Researcher: An arginine in a loop near the N terminus marks this site on our target, a DUF2442 domain-containing protein from Burkholderiaceae. The binder is an antibody Fv, numbered sequentially along each chain.

Target: MINRVRPIAIAVTVEENSFTVHLKDGRTLRVPWRPYPNLLAATPQQKKAVRISAPGGGLHWDQLDEDISVRGLMRDAERRYLEERPKSVAVAVKVDINDL

Starting Fv: VH: QVQLVQSGAEVKKPGASVKVSCKASGYTFTNYYMHWVRQAPGQGLEWMGRINPLDGDTKYAPRLQDRVTMTRDTSTSTVYMELSSLRSEDTAVYYCARSKPNRKTGLNYWGQGTTVTVSS VL: DVVMTQSPLSLPVTLGQPASISCKSSQSLVDSDGDDLLNWFQQRPGQSPRRLIYEGAVQYSGVPDRFSGSGSGTDFTLKISRVEAEDVGVYYCMQNLQLPYTFGQGTRLEIK

Structure prediction before any mutation:
């Protein structure tokens, strides 16, 4: 079993169509709202009300019944990247989080 | 606001049955599983089973599967747990608790509990 | 069934001091994605259990930052960095890797 190091979020930047998670190791991940129906349906003010729990493994929108594991968020982003690639490049390619 | 509101306390004789209800509000009832967990006086927690309100599918703890039945009514957003052939050891507080279907998150909201007392 | 073993079962703590609760499982709680399917709950006197931690270390919404989870595989720890009076109660771990879900025996935290 591969032992995975837990990613640590240190900041979240909220934009109109996405939010960006800034990791302690310098990586960033831009995430669209669409995969998260409770967030997608939220007002701009509600979207901005995000909290990072100590030590940085979870994102929380307390008023929206939404708790997102940072590890799960990164895994979902990689999966979306792999599913959206053109067929001609379907060889197994690892995605750098900063390329998303 | 997610709320799970359970029916009131019950006193039963051994051999009887009890049916506890759990009414959900503040979310889409059929999108989340409902579990039942009980706690005997001064004891820990025991998972009893869960129901998927969308299709009524159930999974029961093996120790209880011959005596427990879980049903739901989507028109009232209510889940029911019925326990038959009651014994004194079934005296407990019975909780409903919600989970997401992906099973990675645990039991994220709990009802207030229903005390069931089985005594002669 | 997966057996969950908590220690200590009784934990007297001075206000403002840290507390640490151990939970060990009879088998690995790691799923096919590499996530630890281990949860922590708090039950205050006379109340329903309240969610604290899932996936071994991820807080639920509304949980104070003084509560943290750590560990992996079979060995897990809940820590409270500075115990407050409202932290009195019983703490349970639960595995949700396989049915039936199973709980630890509980750890009673008290202010001494």
């Amino acid at each position: 079993m591969i032992n995975r190091v837990r990613p640590i979020a240190i900041a979240v930047t909220v934009e109109e169509n996405s939010f960006t998670v800034h990791l302690k190791d310098g990586r960033t991940l831009r995430v669209p709202w669409r995969p998260y129906p409770n967030l997608l349906a939220a007002t701009p003010q509600q979207k901005k009300a995000v909290r990072i729990s100590a030590p940085g493994g979870g994102l929380h929108w307390d008023q929206l019944d939404e708790d997102i594991s940072v590890r799960g968020l990164m895994r979902d982003a990689e999966r979306r990247y792999l599913e959206e690639r053109p067929k001609s490049v379907a060889v197994a390619v690892k995605v750098d989080i900063n390329d998303l | 606001q997610v709320q799970l509101v359970q029916s009131g306390a019950e006193v039963k004789k051994p051999g009887a049955s009890v049916k506890v209800s759990c009414k959900a509000s503040g979310y889409t009832f059929t999108n989340y599983y409902m579990h039942w967990v009980r706690q005997a006086p001064g004891q820990g927690l025991e998972w009893m089973g869960r129901i998927n309100p969308l299709d009524g599918d159930t999974k029961y703890a093996p120790r209880l599967q011959d005596r427990v039945t879980m049903t739901r009514d989507t028109s009232t957003s209510t889940v029911y747990m019925e326990l038959s052939s009651l014994r004194s050891e079934d005296t407990a507080v019975y909780y409903c608790a919600r989970s997401k279907p992906n099973r990675k998150t645990g039991l994220n909201y709990w009802g207030q509990g229903t005390t069931v007392t089985v005594s002669s | 069934d997966v057996v969950m073993t908590q220690s200590p079962l009784s934990l007297p703590v001075t206000l403002g001091q840290p507390a640490s609760i151990s939970c060990k499982s009879s088998q690995s709680l790691v799923d096919s994605d590499g996530d630890d399917l281990l949860n922590w709950f708090q039950q205050r006197p006379g109340q329903s259990p309240r969610r604290l931690i899932y996936e071994g270390a991820v807080q639920y919404s509304g949980v104070p930052d003084r509560f943290s989870g750590s560990g992996s595989g079979t060995d897990f720890t809940l820590k409270i960095s500075r115990v407050e009076a409202e932290d009195v109660g019983v703490y349970y771990c639960m595995q949700n890797l396989q049915l039936p879900y199973t709980f630890g025996q509980g750890t009673r935290l008290e202010i001494k």

Modeller: That is target R6, which pairs with light-chain D36. Nearby, heavy-chain R98 and K100 meet the acidic target residues D65 and E66. All structures and binding effects here are computed, not measured.

Researcher: Do light-chain D to Y at position 35 and Y to H at position 60 tighten or loosen binding?

Modeller: They are predicted to loosen it. Light-chain D35 forms salt bridges with target R71 and R75, while light-chain Y60 only grazes the target. Losing the charge may hurt, but the variant has no reliable pose, and either substitution could be responsible.

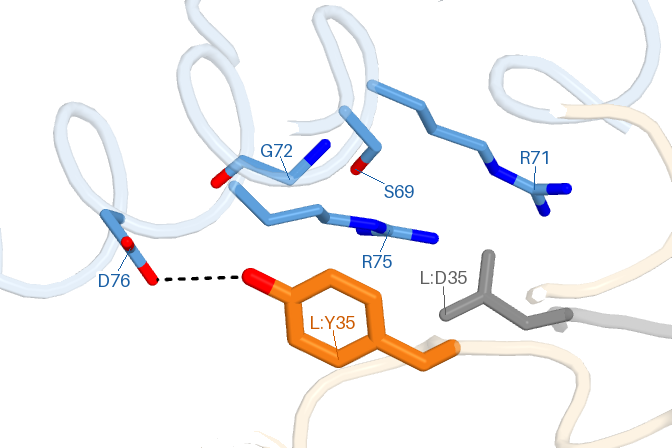
Light-chain D to Y at position 35, old side chain gray and new orange, with target R71 and R75 in blue. Here and below, any dashes link polar atoms that lie close in one sampled model; a bond that most other predictions lack is treated as absent in the text.

Researcher: Describe binding with heavy-chain N to D at position 108.

Modeller: Predicted binding is weaker. The asparagine brushes target D65, so an acid might be repelled, though no dependable pose confirms this.

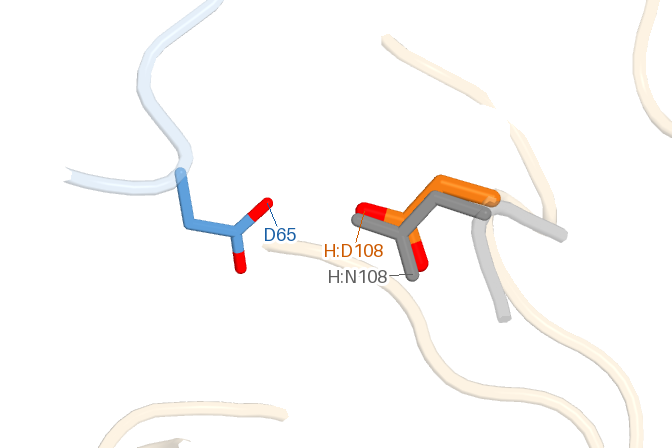
Heavy-chain N to D at position 108, with target D65.

Researcher: Good or bad for binding: light-chain Q to S at position 59 and Y to F at position 60?

Modeller: Good, by prediction, and the pair becomes the baseline. The glutamine rests against target S53. Serine keeps its backbone hydrogen bond to target H60 and adds bonds to S53 and A54, perhaps because a shorter side chain lets the loop approach. Phenylalanine, like tyrosine, makes little contact. Heavy-chain K100 also gains a salt bridge to target D67.

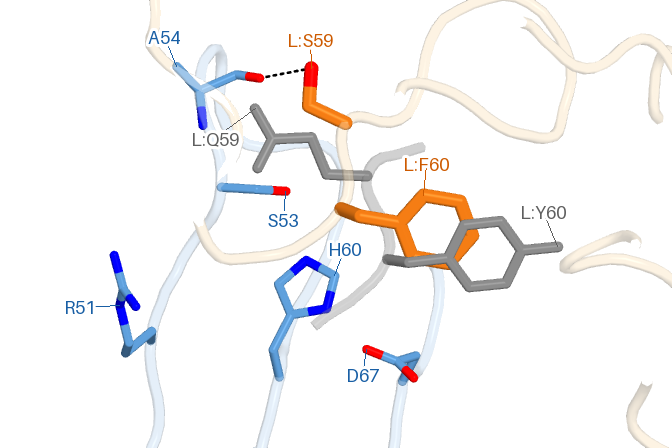
Light-chain Q to S at position 59 and Y to F at position 60, with target S53, A54 and H60.

Researcher: Does light-chain E to W at position 55 strengthen binding?

Modeller: No, predicted binding weakens greatly. Tryptophan trades a hydrogen bond to target S69 for packing against D67, I68 and S69. The pose shifts, and light-chain D33 and D35 lose target R75, suggesting that the ring fits only by displacing other contacts.

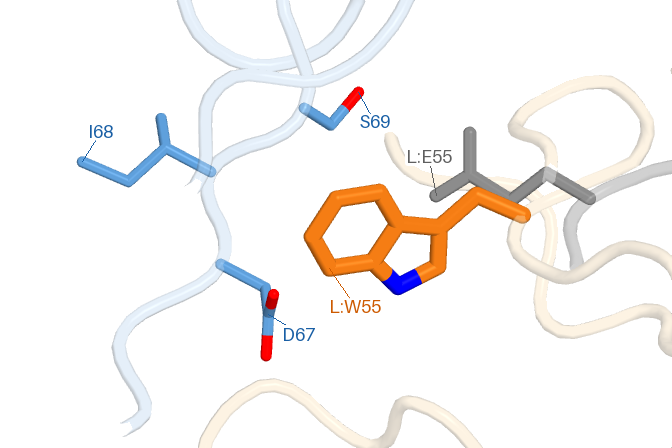
Light-chain E to W at position 55, with target D67, I68 and S69.

Researcher: Is light-chain S to Q at position 59 worth pursuing?

Modeller: No, it is predicted to bind far worse. The hydrogen bonds to target S53 and A54 disappear, as does the bridge from heavy-chain K100 to target D67. Because light-chain F60 stays, this reversal isolates the value of the serine, which we keep.

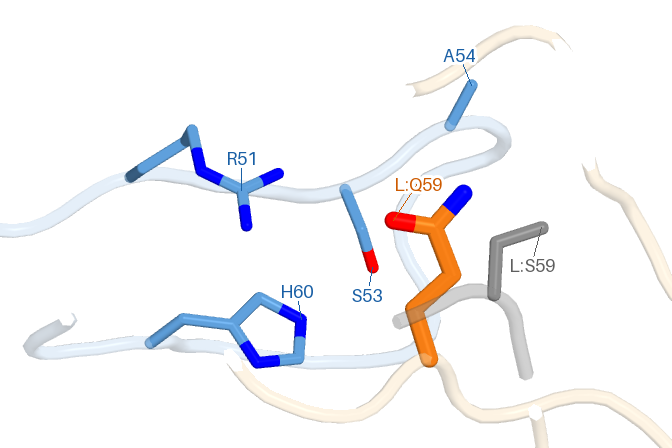
Light-chain S to Q at position 59, with target S53, A54 and H60.

Researcher: Is binding tighter or looser with light-chain A to V at position 57?

Modeller: Far looser, as modelled. Alanine lies against target R6, and valine yields no trustworthy pose. Branching next to the backbone may suit this loop poorly, but that is conjecture.

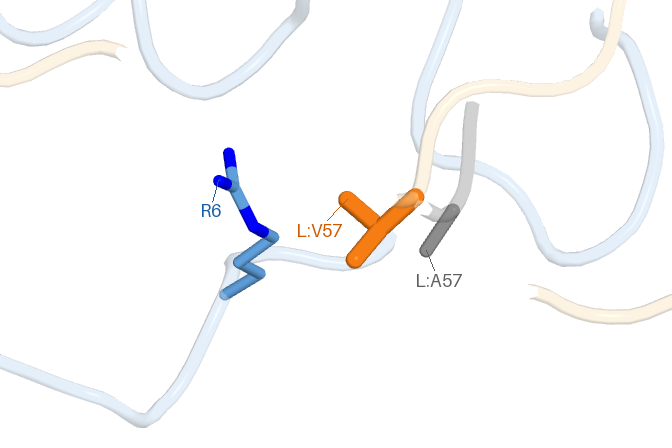
Light-chain A to V at position 57, with target R6.

Researcher: How do light-chain D to Q at position 33 and A to S at position 57 compare with the baseline?

Modeller: Computed binding is weaker. Glutamine still leans on target R75 but lacks the complementary charge, and serine makes less contact with target R6 than alanine does. Either could contribute.

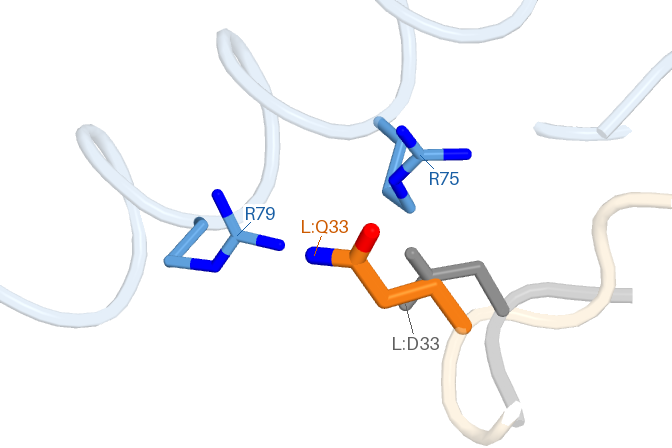
Light-chain D to Q at position 33, with target R75 and R79.

Researcher: Good or bad: light-chain Y to H at position 54 with V to L at position 58?

Modeller: Very bad, in the prediction. Leucine gains packing against target G57 and S69, but histidine loses most of tyrosine's glancing contacts. The pose moves and, despite new contacts to target D65, salt bridges to R6 and D67 break. Neither substitution can be blamed alone.

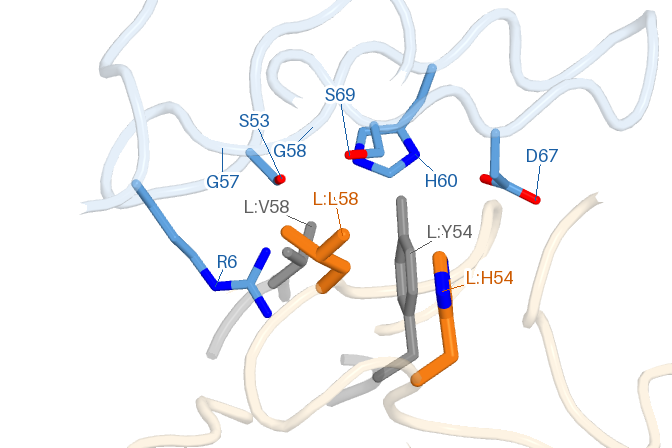
Light-chain Y to H at position 54 and V to L at position 58, with target G57, H60, D67 and S69.

Researcher: Do light-chain D to E at position 35 and F to T at position 60 bring stronger binding?

Modeller: No, modelled binding weakens. Glutamate keeps the salt bridge to target R75 but loses R71, so length may matter alongside charge. Threonine no longer grazes target S53, and light-chain S59 loses its bond to that residue, leaving the cause uncertain.

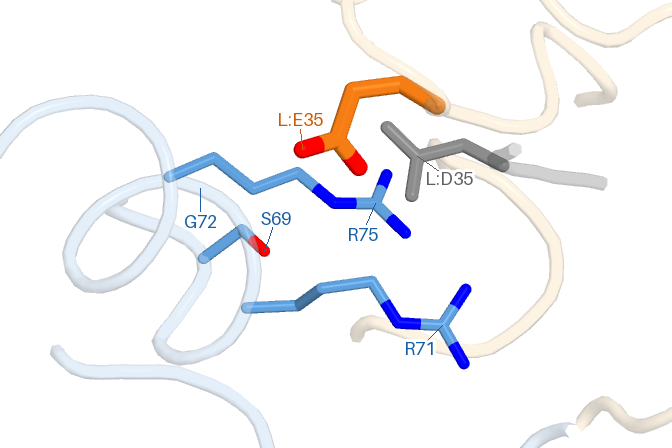
Light-chain D to E at position 35, with target R71 and R75.

Researcher: Is light-chain G to D at position 34 worth pursuing?

Modeller: Not for binding, which is predicted to stay about the same. Aspartate retains the backbone hydrogen bond to target R71 and adds salt bridges to R4 and R71. The contacts don't explain the lack of gain, and glycine stays.

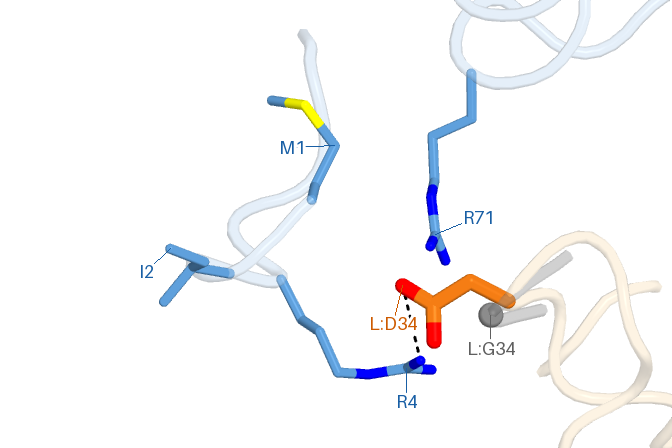
Light-chain G to D at position 34, with target R4 and R71.

Researcher: Does light-chain V to N at position 58 tighten or loosen binding?

Modeller: It loosens predicted binding sharply, leaving no credible pose. Valine skims target G57 and G58, where a polar amide might give up water without finding a partner.

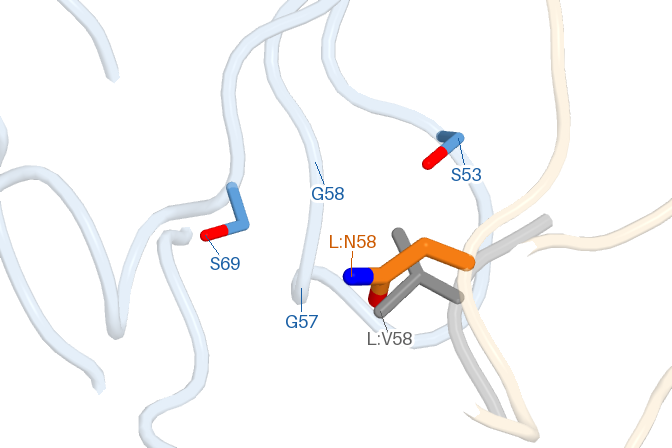
Light-chain V to N at position 58, with target G57 and G58.

Researcher: Describe binding with light-chain D to G at position 36.

Modeller: It is expected to be weaker than the baseline. Glycine gives up the salt bridge to target R6. Light-chain E55 picks up that arginine, but apparently does not compensate, and heavy-chain K100 loses its bridge to target D67.

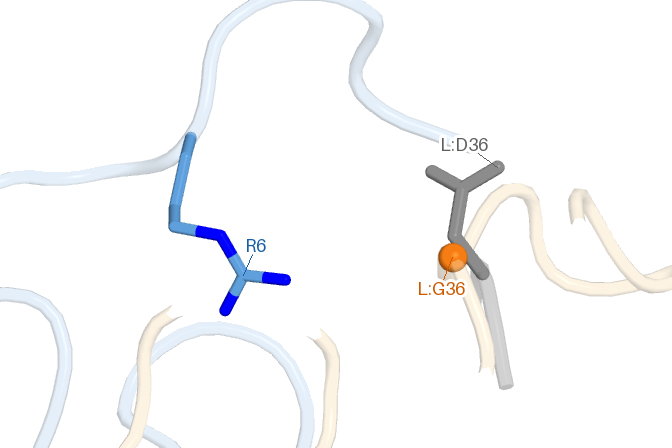
Light-chain D to G at position 36, with target R6.

Researcher: Good or bad: heavy-chain N to D at position 108 with light-chain V to I at position 58?

Modeller: Good, as computed, and both enter the baseline. Isoleucine turns valine's faint contact into packing against target G57 and S69. The aspartate sits near the like-charged target D65, and heavy-chain K100 loses its bridge to target E66. Since that aspartate hurts alone in the starting design, isoleucine plausibly helps, but no variant isolates it.

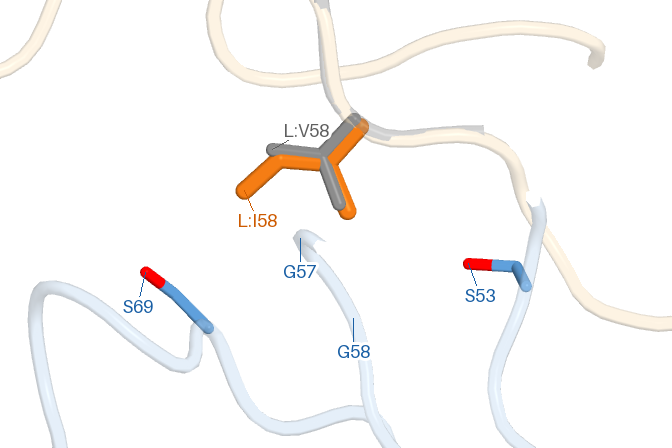
Light-chain V to I at position 58, with target G57 and S69.

Researcher: Does light-chain A to Y at position 57 strengthen binding?

Modeller: Yes, stronger binding is predicted, and we keep it. Tyrosine extends the packing from target R6 to P55, and a flat aromatic ring probably suits both arginine and proline. Light-chain D33 also gains a salt bridge to target R75, though light-chain E55 loses its backbone bond to target R6.

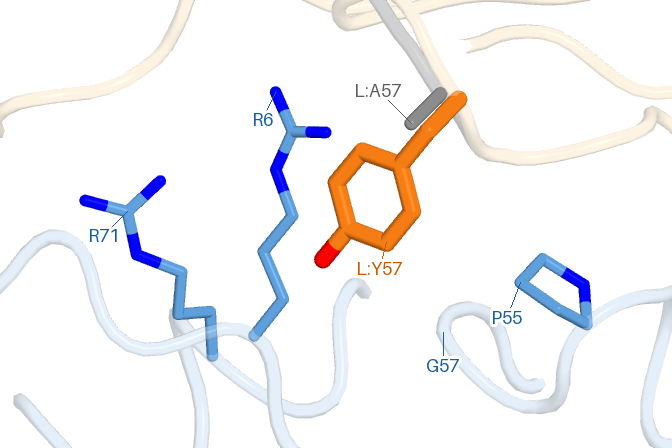
Light-chain A to Y at position 57, with target R6 and P55.

Researcher: Is light-chain V to A at position 30 worth pursuing?

Modeller: Not for binding, as the prediction is essentially unchanged. Neither residue touches the target consistently, and valine stays.

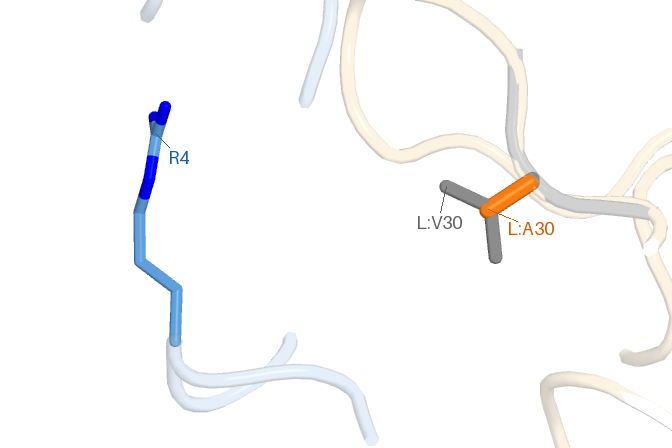
Light-chain V to A at position 30, with target R4.

Researcher: Is binding tighter or looser with heavy-chain P to A at position 53?

Modeller: Tighter, by prediction, so it joins the baseline. Neither residue makes lasting target contact, but heavy-chain R103 gains a salt bridge to target E66 and a hydrogen bond to the backbone of target D67. Removing proline may let neighbouring loops settle differently.

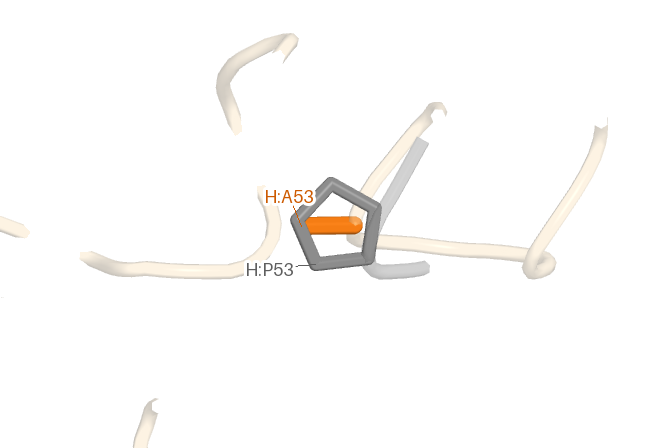
Heavy-chain P to A at position 53, with no target residue close enough to draw.

Researcher: Which design is best overall?

Modeller: The one with heavy-chain A53 and D108 and light-chain Y57, I58, S59 and F60. It has a confidently modelled interface and is predicted to bind far better than the start.

Final Fv: VH: QVQLVQSGAEVKKPGASVKVSCKASGYTFTNYYMHWVRQAPGQGLEWMGRINALDGDTKYAPRLQDRVTMTRDTSTSTVYMELSSLRSEDTAVYYCARSKPNRKTGLDYWGQGTTVTVSS VL: DVVMTQSPLSLPVTLGQPASISCKSSQSLVDSDGDDLLNWFQQRPGQSPRRLIYEGYISFSGVPDRFSGSGSGTDFTLKISRVEAEDVGVYYCMQNLQLPYTFGQGTRLEIK

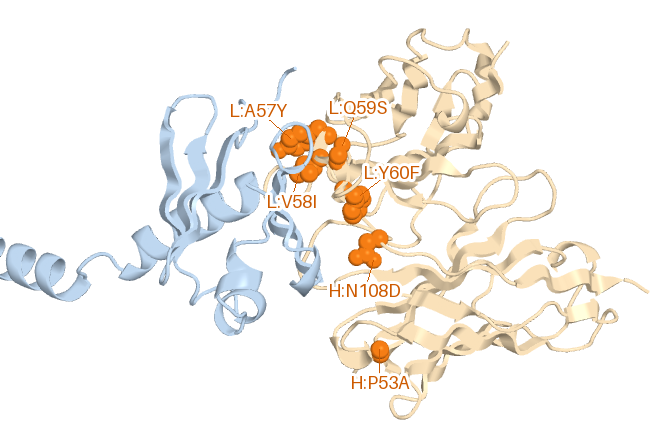
The final complex, with target pale blue, binder pale orange and substituted side chains as orange spheres.

Researcher: What does this target want from a binder?

Modeller: The predictions favor aspartates at light-chain positions 33, 35 and 36 facing target R75, R71 and R6, and basic heavy-chain R98, K100 and R103 facing target D65 to D67. On the light chain, they also favor an aromatic at 57 against target R6 and P55, a small serine at 59 bonding to target S53 and A54, and probably isoleucine at 58 against target G57. Alanine at heavy-chain position 53 appears to help indirectly.

They disfavor removing the light-chain acid at 36, and light-chain tryptophan at 55, valine at 57, asparagine at 58 or glutamine at 59. Extra salt bridges, as at light-chain position 34, need not improve predicted binding.